Mutating a minibinder against alpha-actinin-like protein 1

The starting design was an 83-residue minibinder that laid two helices and their connecting loop against alpha-actinin-like protein 1 from sea anemones (Actiniaria), possibly a single domain of it. All structures and effects on binding here were computed rather than measured, and may be mistaken.

Target sequence: MICANSNNNNDSKLKGQEALLEWCRQQTEDYKDVNIRNMTDSWKNGLAFCALIHRNRPDLINFEELSKEEPRKNLELAFAVAERELGIPPLVDVTDVAETPEELSILTYVSLFYHKFKDQETGEQKPKKTRRYMLDILCDEKSREKLNF

Starting binder: EEEEEEEEEEDEDEERRIRRMFIRILRLILKKFNEKGIFDEYYDFDDFVELNLKITKMAQKILIRFRAKGADDPEAFANSALN

A model of the two together, with the target as the first chain:
Amino acid sequence: MICANSNNNNDSKLKGQEALLEWCRQQTEDYKDVNIRNMTDSWKNGLAFCALIHRNRPDLINFEELSKEEPRKNLELAFAVAERELGIPPLVDVTDVAETPEELSILTYVSLFYHKFKDQETGEQKPKKTRRYMLDILCDEKSREKLNF
Amino acid sequence: EEEEEEEEEEDEDEERRIRRMFIRILRLILKKFNEKGIFDEYYDFDDFVELNLKITKMAQKILIRFRAKGADDPEAFANSALN
């Protein structure tokens, strides 16, 4: 029974994986050659990642110059831009996504995009901050010593 | 100046190696959580995103401990840490 009165409960019960996928589809609806149907093959050509970035920061990527025929170039661009400009560390390898995409790894990585961009949708702007990546922490001898508690 | 360039190249190679170790640890954690059915237990969108943020931080902590202890096998170390 799918009554109009129970739609609110059904909307609030969307599983997290399905909700994240739907968010991605909504964010990239008008992007050429981007058709997100899953968290695996739909991401292989790299355009979905580029579209997510461009939708929220069109200054960072020239989407019209990209081609679905250059998946590794697209993936390399998206991962580099996400790390340098958005502070999102790459949680997946270019080769893995291009050849053997794995759903849970892509879900985790895309969750970082959602987390980053949901704050920007509120209209609040914060000064861009340089994030300390795990590499900075790992190379800092004092940080390593503290972790031996 | 030439030593400065060599040091930058060595830093980039080490960064690449550390990233690969991190990704290997992260994939192990995700695999273990999936085998335990943890992802099937989360229905709220915000809770799912928060879980993935915590998994990312967990992988970072494990990587730091892995390197501090001088271990050789990131997957074996992470598997033991998740017991």

From the binder's first helix, Phe22, Ile23 and Leu26 gathered around target Leu91, while Arg19 formed a salt bridge with target Glu83. Binder Leu30, Asn34 and the loop residue Phe39 covered target Leu104. On the binder's second helix, Phe45 and Phe48 lay against the target helix running through Gly16 and Leu20, and Asn52 hydrogen-bonded to target Thr108 and Ser111. Each variant was made from, and compared with, the incumbent, meaning the leading design at the time.

1. F45Y was predicted to diminish binding. Near the start of the second helix, Phe45 had rested against target Ala19, Leu20 and Tyr114. Tyrosine kept Ala19 and Tyr114 but exchanged Leu20 for Gly16. The added hydroxyl may have suited this largely nonpolar patch poorly, displacing the ring from the leucine.

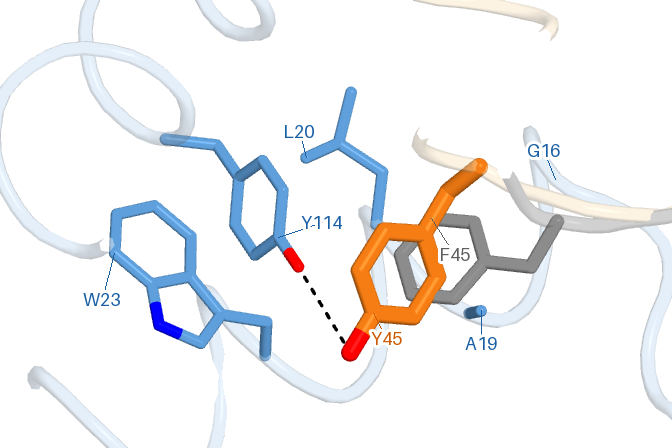
F45Y beside target Gly16, Ala19, Leu20, Trp23 and Tyr114, with the old side chain gray, the new one orange and the target's residues blue. In every panel, a dashed line is a polar contact in that particular model; the text counts only contacts that most of the models share.

2. L26Q+F39I+Y43Q+R67Y was far less likely to bind, by the model. No reliable placement emerged, so the new contacts were unknown. Previously, Leu26 and Phe39 had covered target Leu91 and Leu104, the Tyr43 backbone had bonded to target Gly16, and Arg67 had grazed target Leu138. Putting polar glutamine into the cluster around Leu91 was a plausible cost, though no mutation could be singled out.

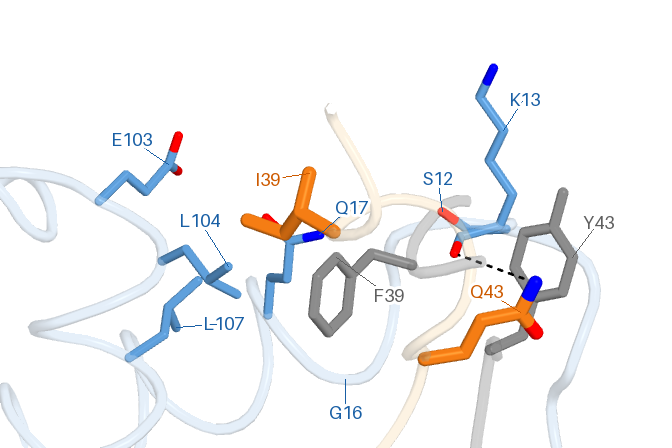
Y43Q and F39I with target Lys13, Gly16, Gln17, Leu104 and Leu107.

3. E15L+F22N+L30F+Q60A was predicted to be severely damaging. On the first helix, Leu15 made new contact with target Met134 and Leu135, and Phe30 kept target Leu104 while trading Ser105 for Thr108. However, Asn22 no longer reached target Leu91, and Ala60 on the second helix let go of Met134. Withdrawing a hydrophobic side chain from Leu91 may have outweighed the gains.

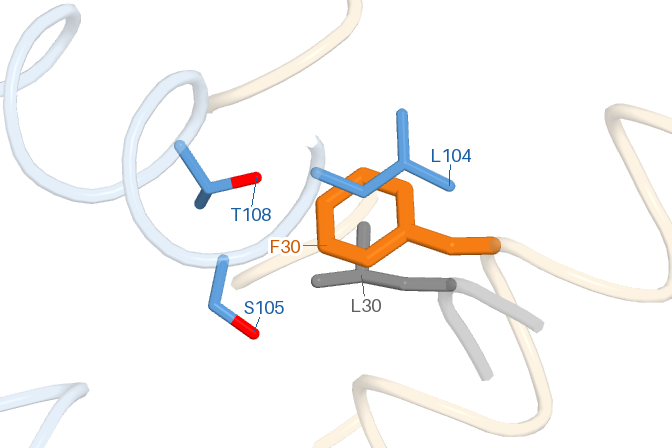
L30F with target Leu104, Ser105 and Thr108.

4. Y43D was predicted to bind more weakly. This loop residue met target Gly16 through a hydrogen bond between the two backbones, which aspartate preserved. The contacts therefore did not explain the loss. Another negative charge in an already acidic loop might have unsettled the binder itself.

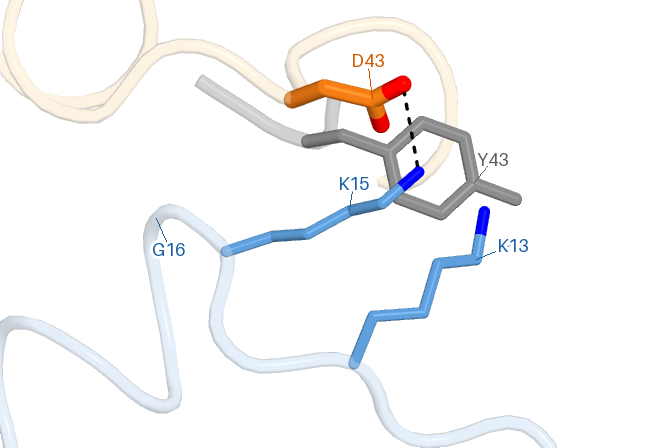
Y43D near target Lys13, Lys15 and Gly16.

5. F48Y was predicted to boost binding greatly, and became the incumbent. On the second helix, tyrosine touched target Gly16, Gln17 and Leu107, just as phenylalanine had. The partly polar surroundings may have accommodated a hydroxyl while the ring stayed against the leucine, but no new contact accounted for so large a gain.

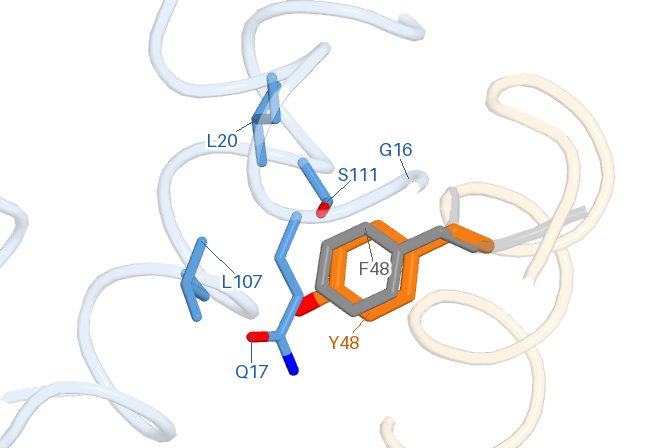
F48Y among target Gly16, Gln17, Leu20, Leu107 and Ser111.

6. F39Q was predicted to be tolerated, with no advantage, so the incumbent stayed. Where the loop's phenylalanine had covered target Leu104, glutamine only brushed it and Gln17. Binder Asn52 lost its hydrogen bond to target Thr108 and Tyr48 left target Leu107, but the Tyr42 backbone bonded to target Gly16 and Leu53 reached target Leu112. These changes may have offset one another.

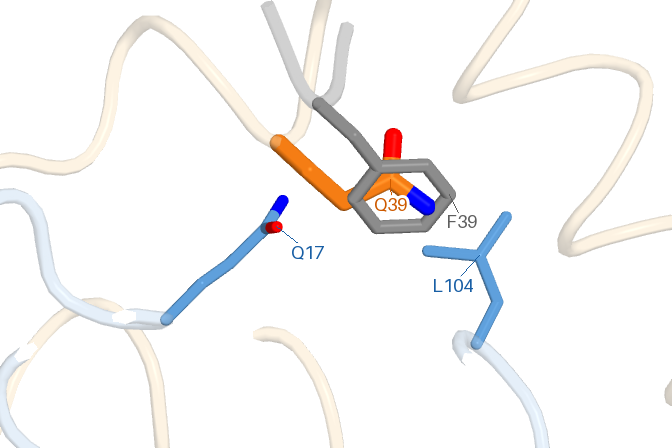
F39Q beside target Gln17 and Leu104.

7. I23R left predicted binding about the same and was not kept. On the first helix, arginine preserved isoleucine's contacts with target Leu91 and Val92 and added a salt bridge to Asp93. Its long aliphatic stem could apparently stand in for a hydrophobic residue. The ion pair brought no clear benefit, perhaps because binder Tyr48 also lost touch with target Leu107.

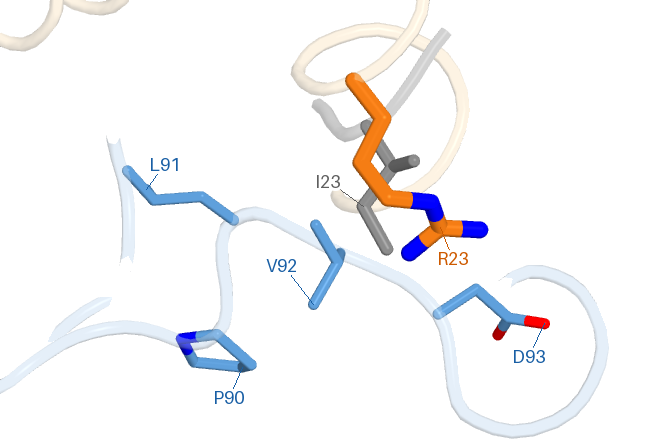
I23R along target Pro90, Leu91, Val92 and Asp93.

8. I18N+L30I+F39L+F45Y was predicted to destabilize the complex substantially. Asn18 gave up isoleucine's contact with target Leu135, while Ile30 and Leu39 both held on to target Leu104. Tyr45 reached target Trp23 but again lost Leu20. The binder shifted, pulling Phe22 off target Met134, and Gln60 and Ile64 off target Leu138. F45Y had been unfavorable alone and probably contributed, as may the thinner hydrophobic cover around Leu135 and Leu138.

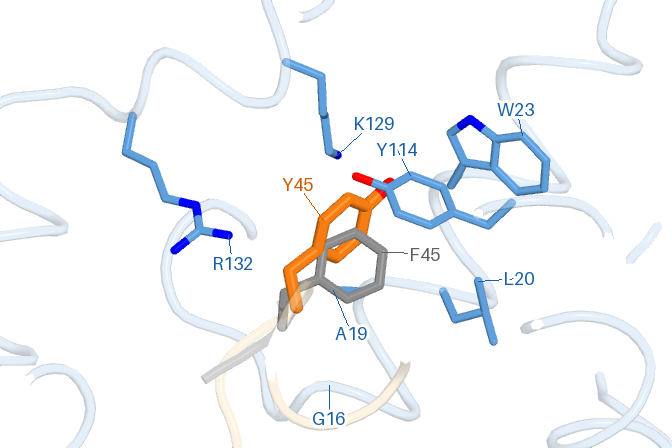
F45Y with target Gly16, Ala19, Leu20, Trp23 and Tyr114, the old binder laid onto the new pose.

9. I18V+R27W+F39L+Y48E was far less likely to bind, by the model, which could not settle on an arrangement for the complex. The incumbent's Ile18 and Phe39 had touched target Leu135 and Leu104, and its Arg27 had paired with target Asp96. Tryptophan could not supply that charge, and glutamate replaced the Tyr48 ring with an acid beside target Leu107. The latter seemed especially unsuitable, although it was never tested alone.

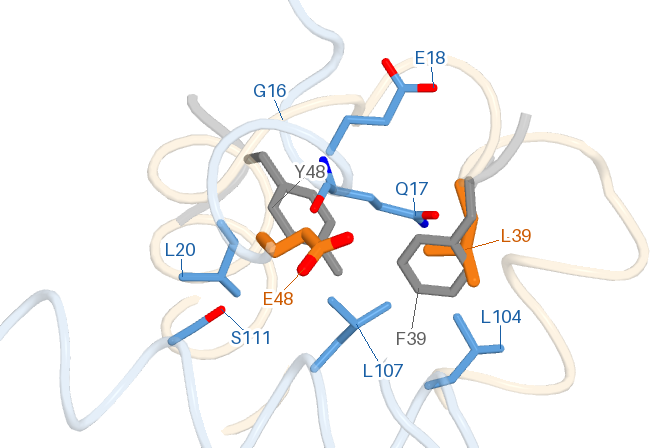
Y48E and F39L near target Gly16, Gln17, Leu20, Leu104 and Leu107, the variant laid onto the earlier design's pose.

10. F22L+R27D+E41K+K61R was predicted to be tolerated and did not replace the incumbent. Leu22 kept target Leu91 but fell short of Met134 and Leu138, which phenylalanine had reached. Asp27 forfeited the salt bridge to target Asp96, and positions 41 and 61 stayed clear of the target. The binder moved, and its Asn52 lost the hydrogen bond to target Ser111. The outcome suggested that both polar links were dispensable in this combination, and that leucine sufficed at 22.

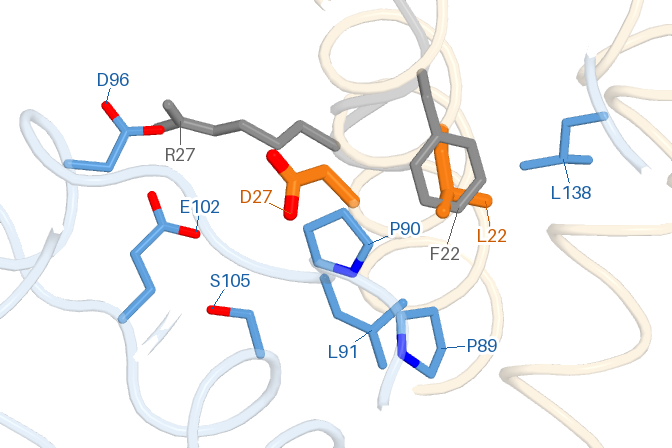
F22L and R27D with target Pro90, Leu91, Asp96, Ser105 and Leu138.

11. I23L was predicted to destabilize the complex. Leucine still met target Leu91 but lost Val92. As the binder shifted, Asn52 lost its hydrogen bond to target Thr108, and Gln60 and Ile64 left target Leu138. Isoleucine and arginine had both spanned Leu91 and Val92, so reach and shape seemed to matter more here than hydrophobicity alone.

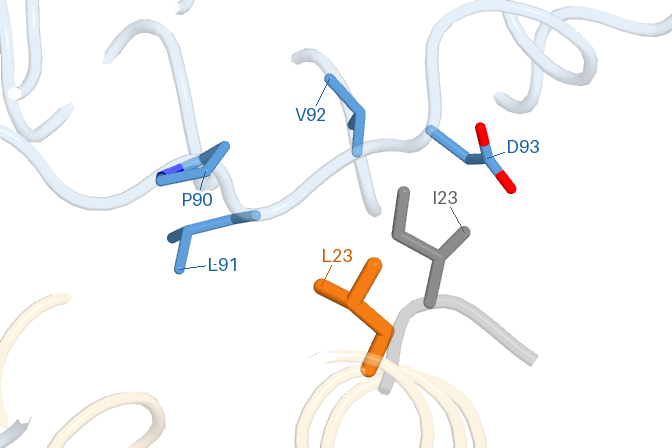
I23L beside target Pro90, Leu91, Val92 and Asp93.

12. R20Q+D44G+L53F+K61A was predicted to bind much more weakly. Gln20 gained a hydrogen bond to target Asp93, Gly44 remained only marginally in touch with target Gly16, and Ala61 stayed off the interface. On the second helix, Phe53 abandoned leucine's contact with target His115 and merely skimmed Leu112, while neighboring Asn52 lost target Ser111 entirely. The ring may have been too bulky, though glycine could also have loosened the start of that helix.

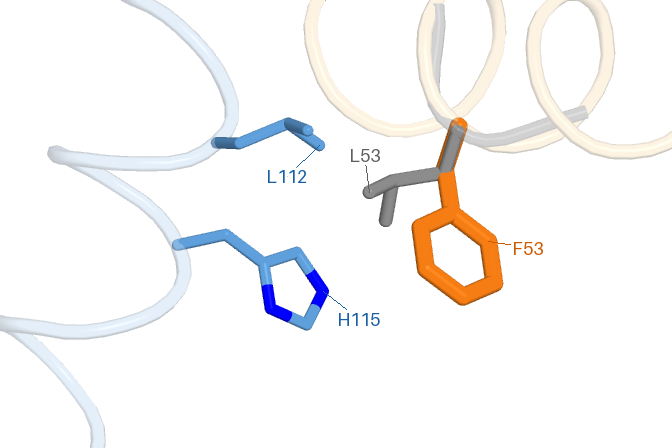
L53F near target Leu112 and His115.

13. I23R+Y42G+F45L+Y48F made little predicted difference, and the incumbent was retained. Arg23 again paired with target Asp93, and Gly42, like tyrosine, only grazed target Lys15. Leu45 kept target Ala19, Leu20 and Tyr114, suggesting that a nonpolar side chain there need not be aromatic. Phe48 touched the same residues as tyrosine. Since this reversed the large gain from F48Y, the other mutations or the accompanying shift of the binder presumably compensated.

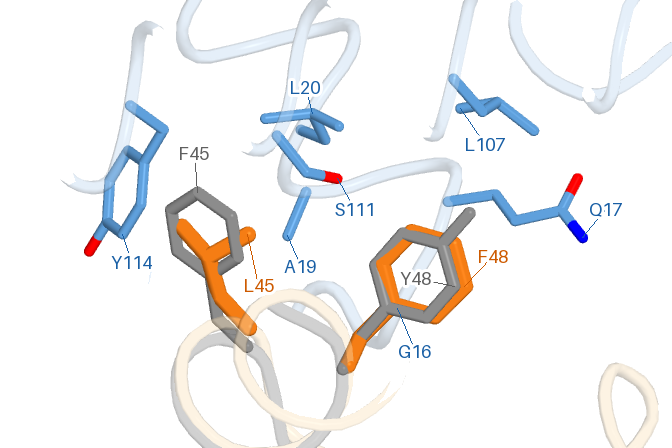
F45L and Y48F with target Gly16, Gln17, Ala19, Leu20, Leu107 and Tyr114, the old binder laid onto the new pose.

14. L53M was predicted to be neutral and was not carried forward. Methionine preserved the contact with target His115 and added Leu112, while binder Val49 picked up target Ser111 and His115. A flexible side chain seemed to fit this part of the second helix, but the extra contact earned no clear advantage.

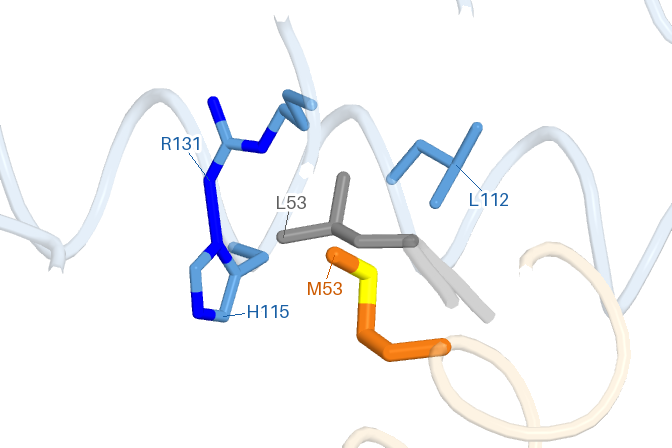
L53M with target Leu112, His115 and Arg131.

15. N34V+F39N+V49M+N52V was predicted to diminish binding sharply. The variant could not be placed with any certainty. In the incumbent, Asn34 and Phe39 had flanked target Leu104, Val49 had met target Tyr114, and Asn52 had hydrogen-bonded to target Thr108 and Ser111. Valine at 52 could bond to neither hydroxyl, a plausible cost, though the other mutations may have shared the blame.

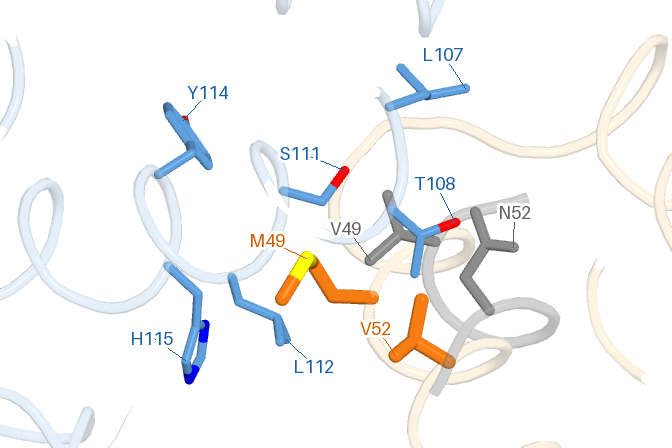
V49M and N52V with target Thr108, Ser111, Leu112, Tyr114 and His115.

16. E3F+F22L+I23R+D47E was predicted to be advantageous and became the new incumbent. Leu22 kept only target Leu91, while Arg23 lay along Leu91 and Val92 and formed its salt bridge with Asp93. Phe3 and Glu47 made no lasting contact with the target. The binder shifted, bringing Thr56 onto target Leu112 and taking Gln60 and Ile64 off Leu138. I23R alone and F22L in another combination had been neutral, so they may have worked together, but indirect effects from the other mutations could not be excluded.

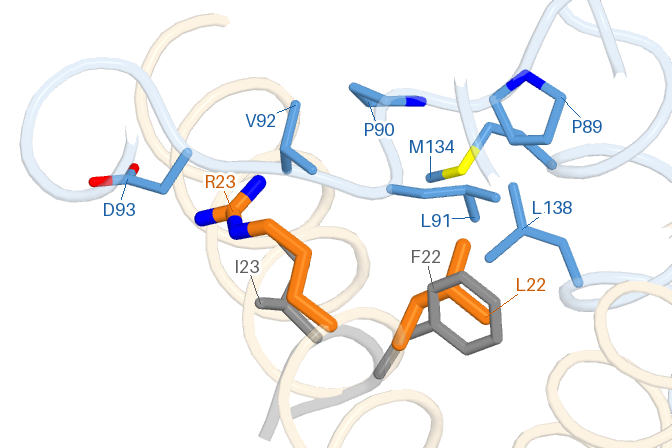
I23R and F22L with target Pro90, Leu91, Val92, Asp93, Met134 and Leu138.

17. D46E left predicted binding essentially unchanged and was set aside. Early in the second helix, aspartate had scarcely reached target Tyr114. The longer glutamate lay against it, hydrogen-bonded to it and formed a salt bridge with target Lys118, as the binder shifted. Such polar contacts compete with water, which may explain why they brought no net gain.

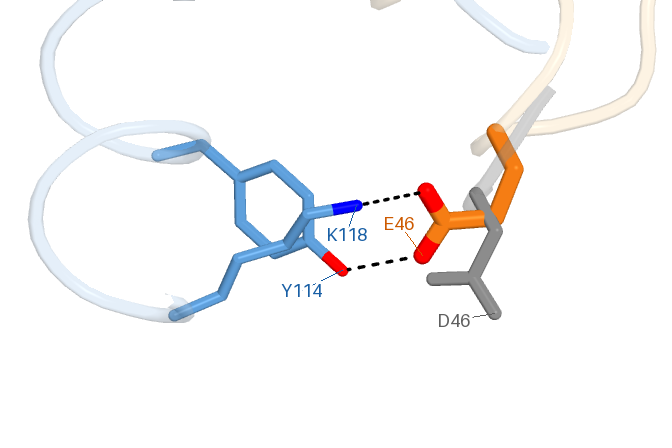
D46E beside target Tyr114 and Lys118.

18. L53V was predicted to be tolerated, without displacing the incumbent. The smaller valine still touched target His115, and binder Val49 now reached that histidine too. With leucine, methionine and valine all acceptable, this position seemed undemanding toward nonaromatic hydrophobic residues.

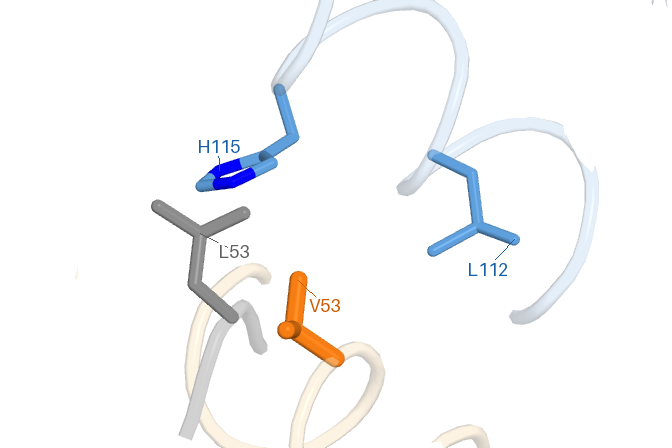
L53V near target Leu112 and His115.

19. N34K was about as likely to bind as the incumbent, by the model, and was not adopted. Late in the first helix, lysine rested against target Leu104 as asparagine had, presumably through its aliphatic stem. Binder Arg23 gained a hydrogen bond to the backbone of target Pro90, and Tyr42 met target Lys15, neither to any evident benefit.

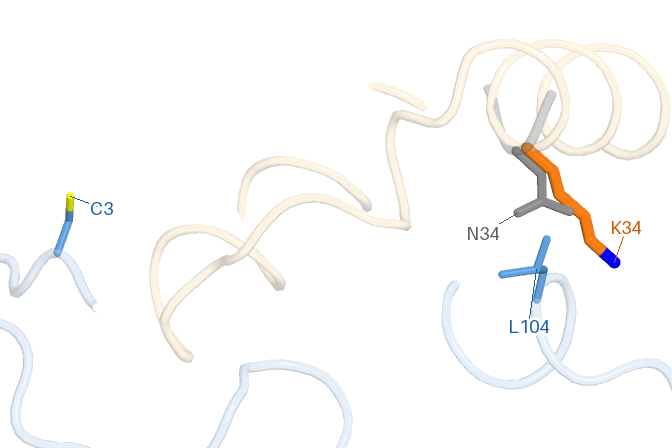
N34K with target Cys3 and Leu104.

The best design overall was variant 16, carrying E3F+F22L+I23R+D47E+F48Y. It was predicted to bind far more tightly than the starting design, with a confidently modelled interface.

Final binder: EEFEEEEEEEDEDEERRIRRMLRRILRLILKKFNEKGIFDEYYDFDEYVELNLKITKMAQKILIRFRAKGADDPEAFANSALN

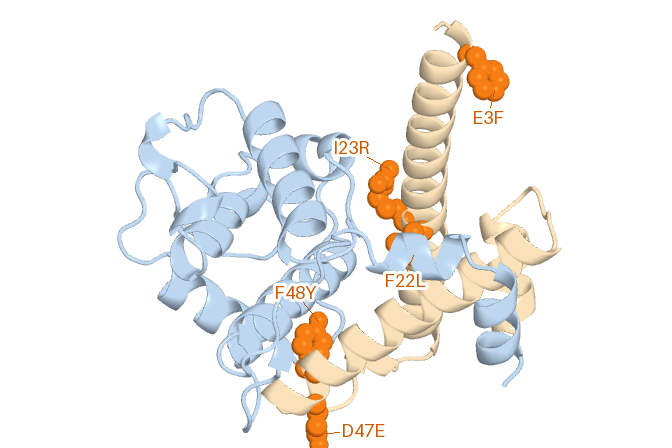
The whole final complex, with the target pale blue, the binder pale orange and the side chains that differ from the start as orange spheres.

In that model, binder Glu15, Arg19, Arg23 and Arg27 formed salt bridges with target Arg131, Glu83, Asp93 and Asp96, respectively. Binder Ile18 lay against target Met134, Ile137 and Leu138, and Leu63, Ile64 and Arg67 also gathered on Ile137.

On the binder's first helix, the predictions favored hydrophobic cover for target Leu91, from leucine or phenylalanine at 22 and leucine at 26, with isoleucine or arginine at 23 reaching on to target Val92. Leu30 covered target Leu104, where positions 34 and 39 tolerated polar residues. On the second helix, they favored phenylalanine or leucine at 45 against target Leu20, tyrosine at 48 against target Gln17 and Leu107, asparagine at 52 beside target Thr108 and Ser111, and an aliphatic residue or methionine at 53 against target His115.

The predictions argued against leucine at 23, aspartate at 43 and tyrosine at 45. Polar residues at 18, 22 or 26, glutamate at 48, valine at 52 and phenylalanine at 53 also looked risky, though each was seen only alongside other mutations. An added salt bridge did not by itself improve predicted binding, so well-fitted hydrophobic contacts appeared to be the first thing to preserve.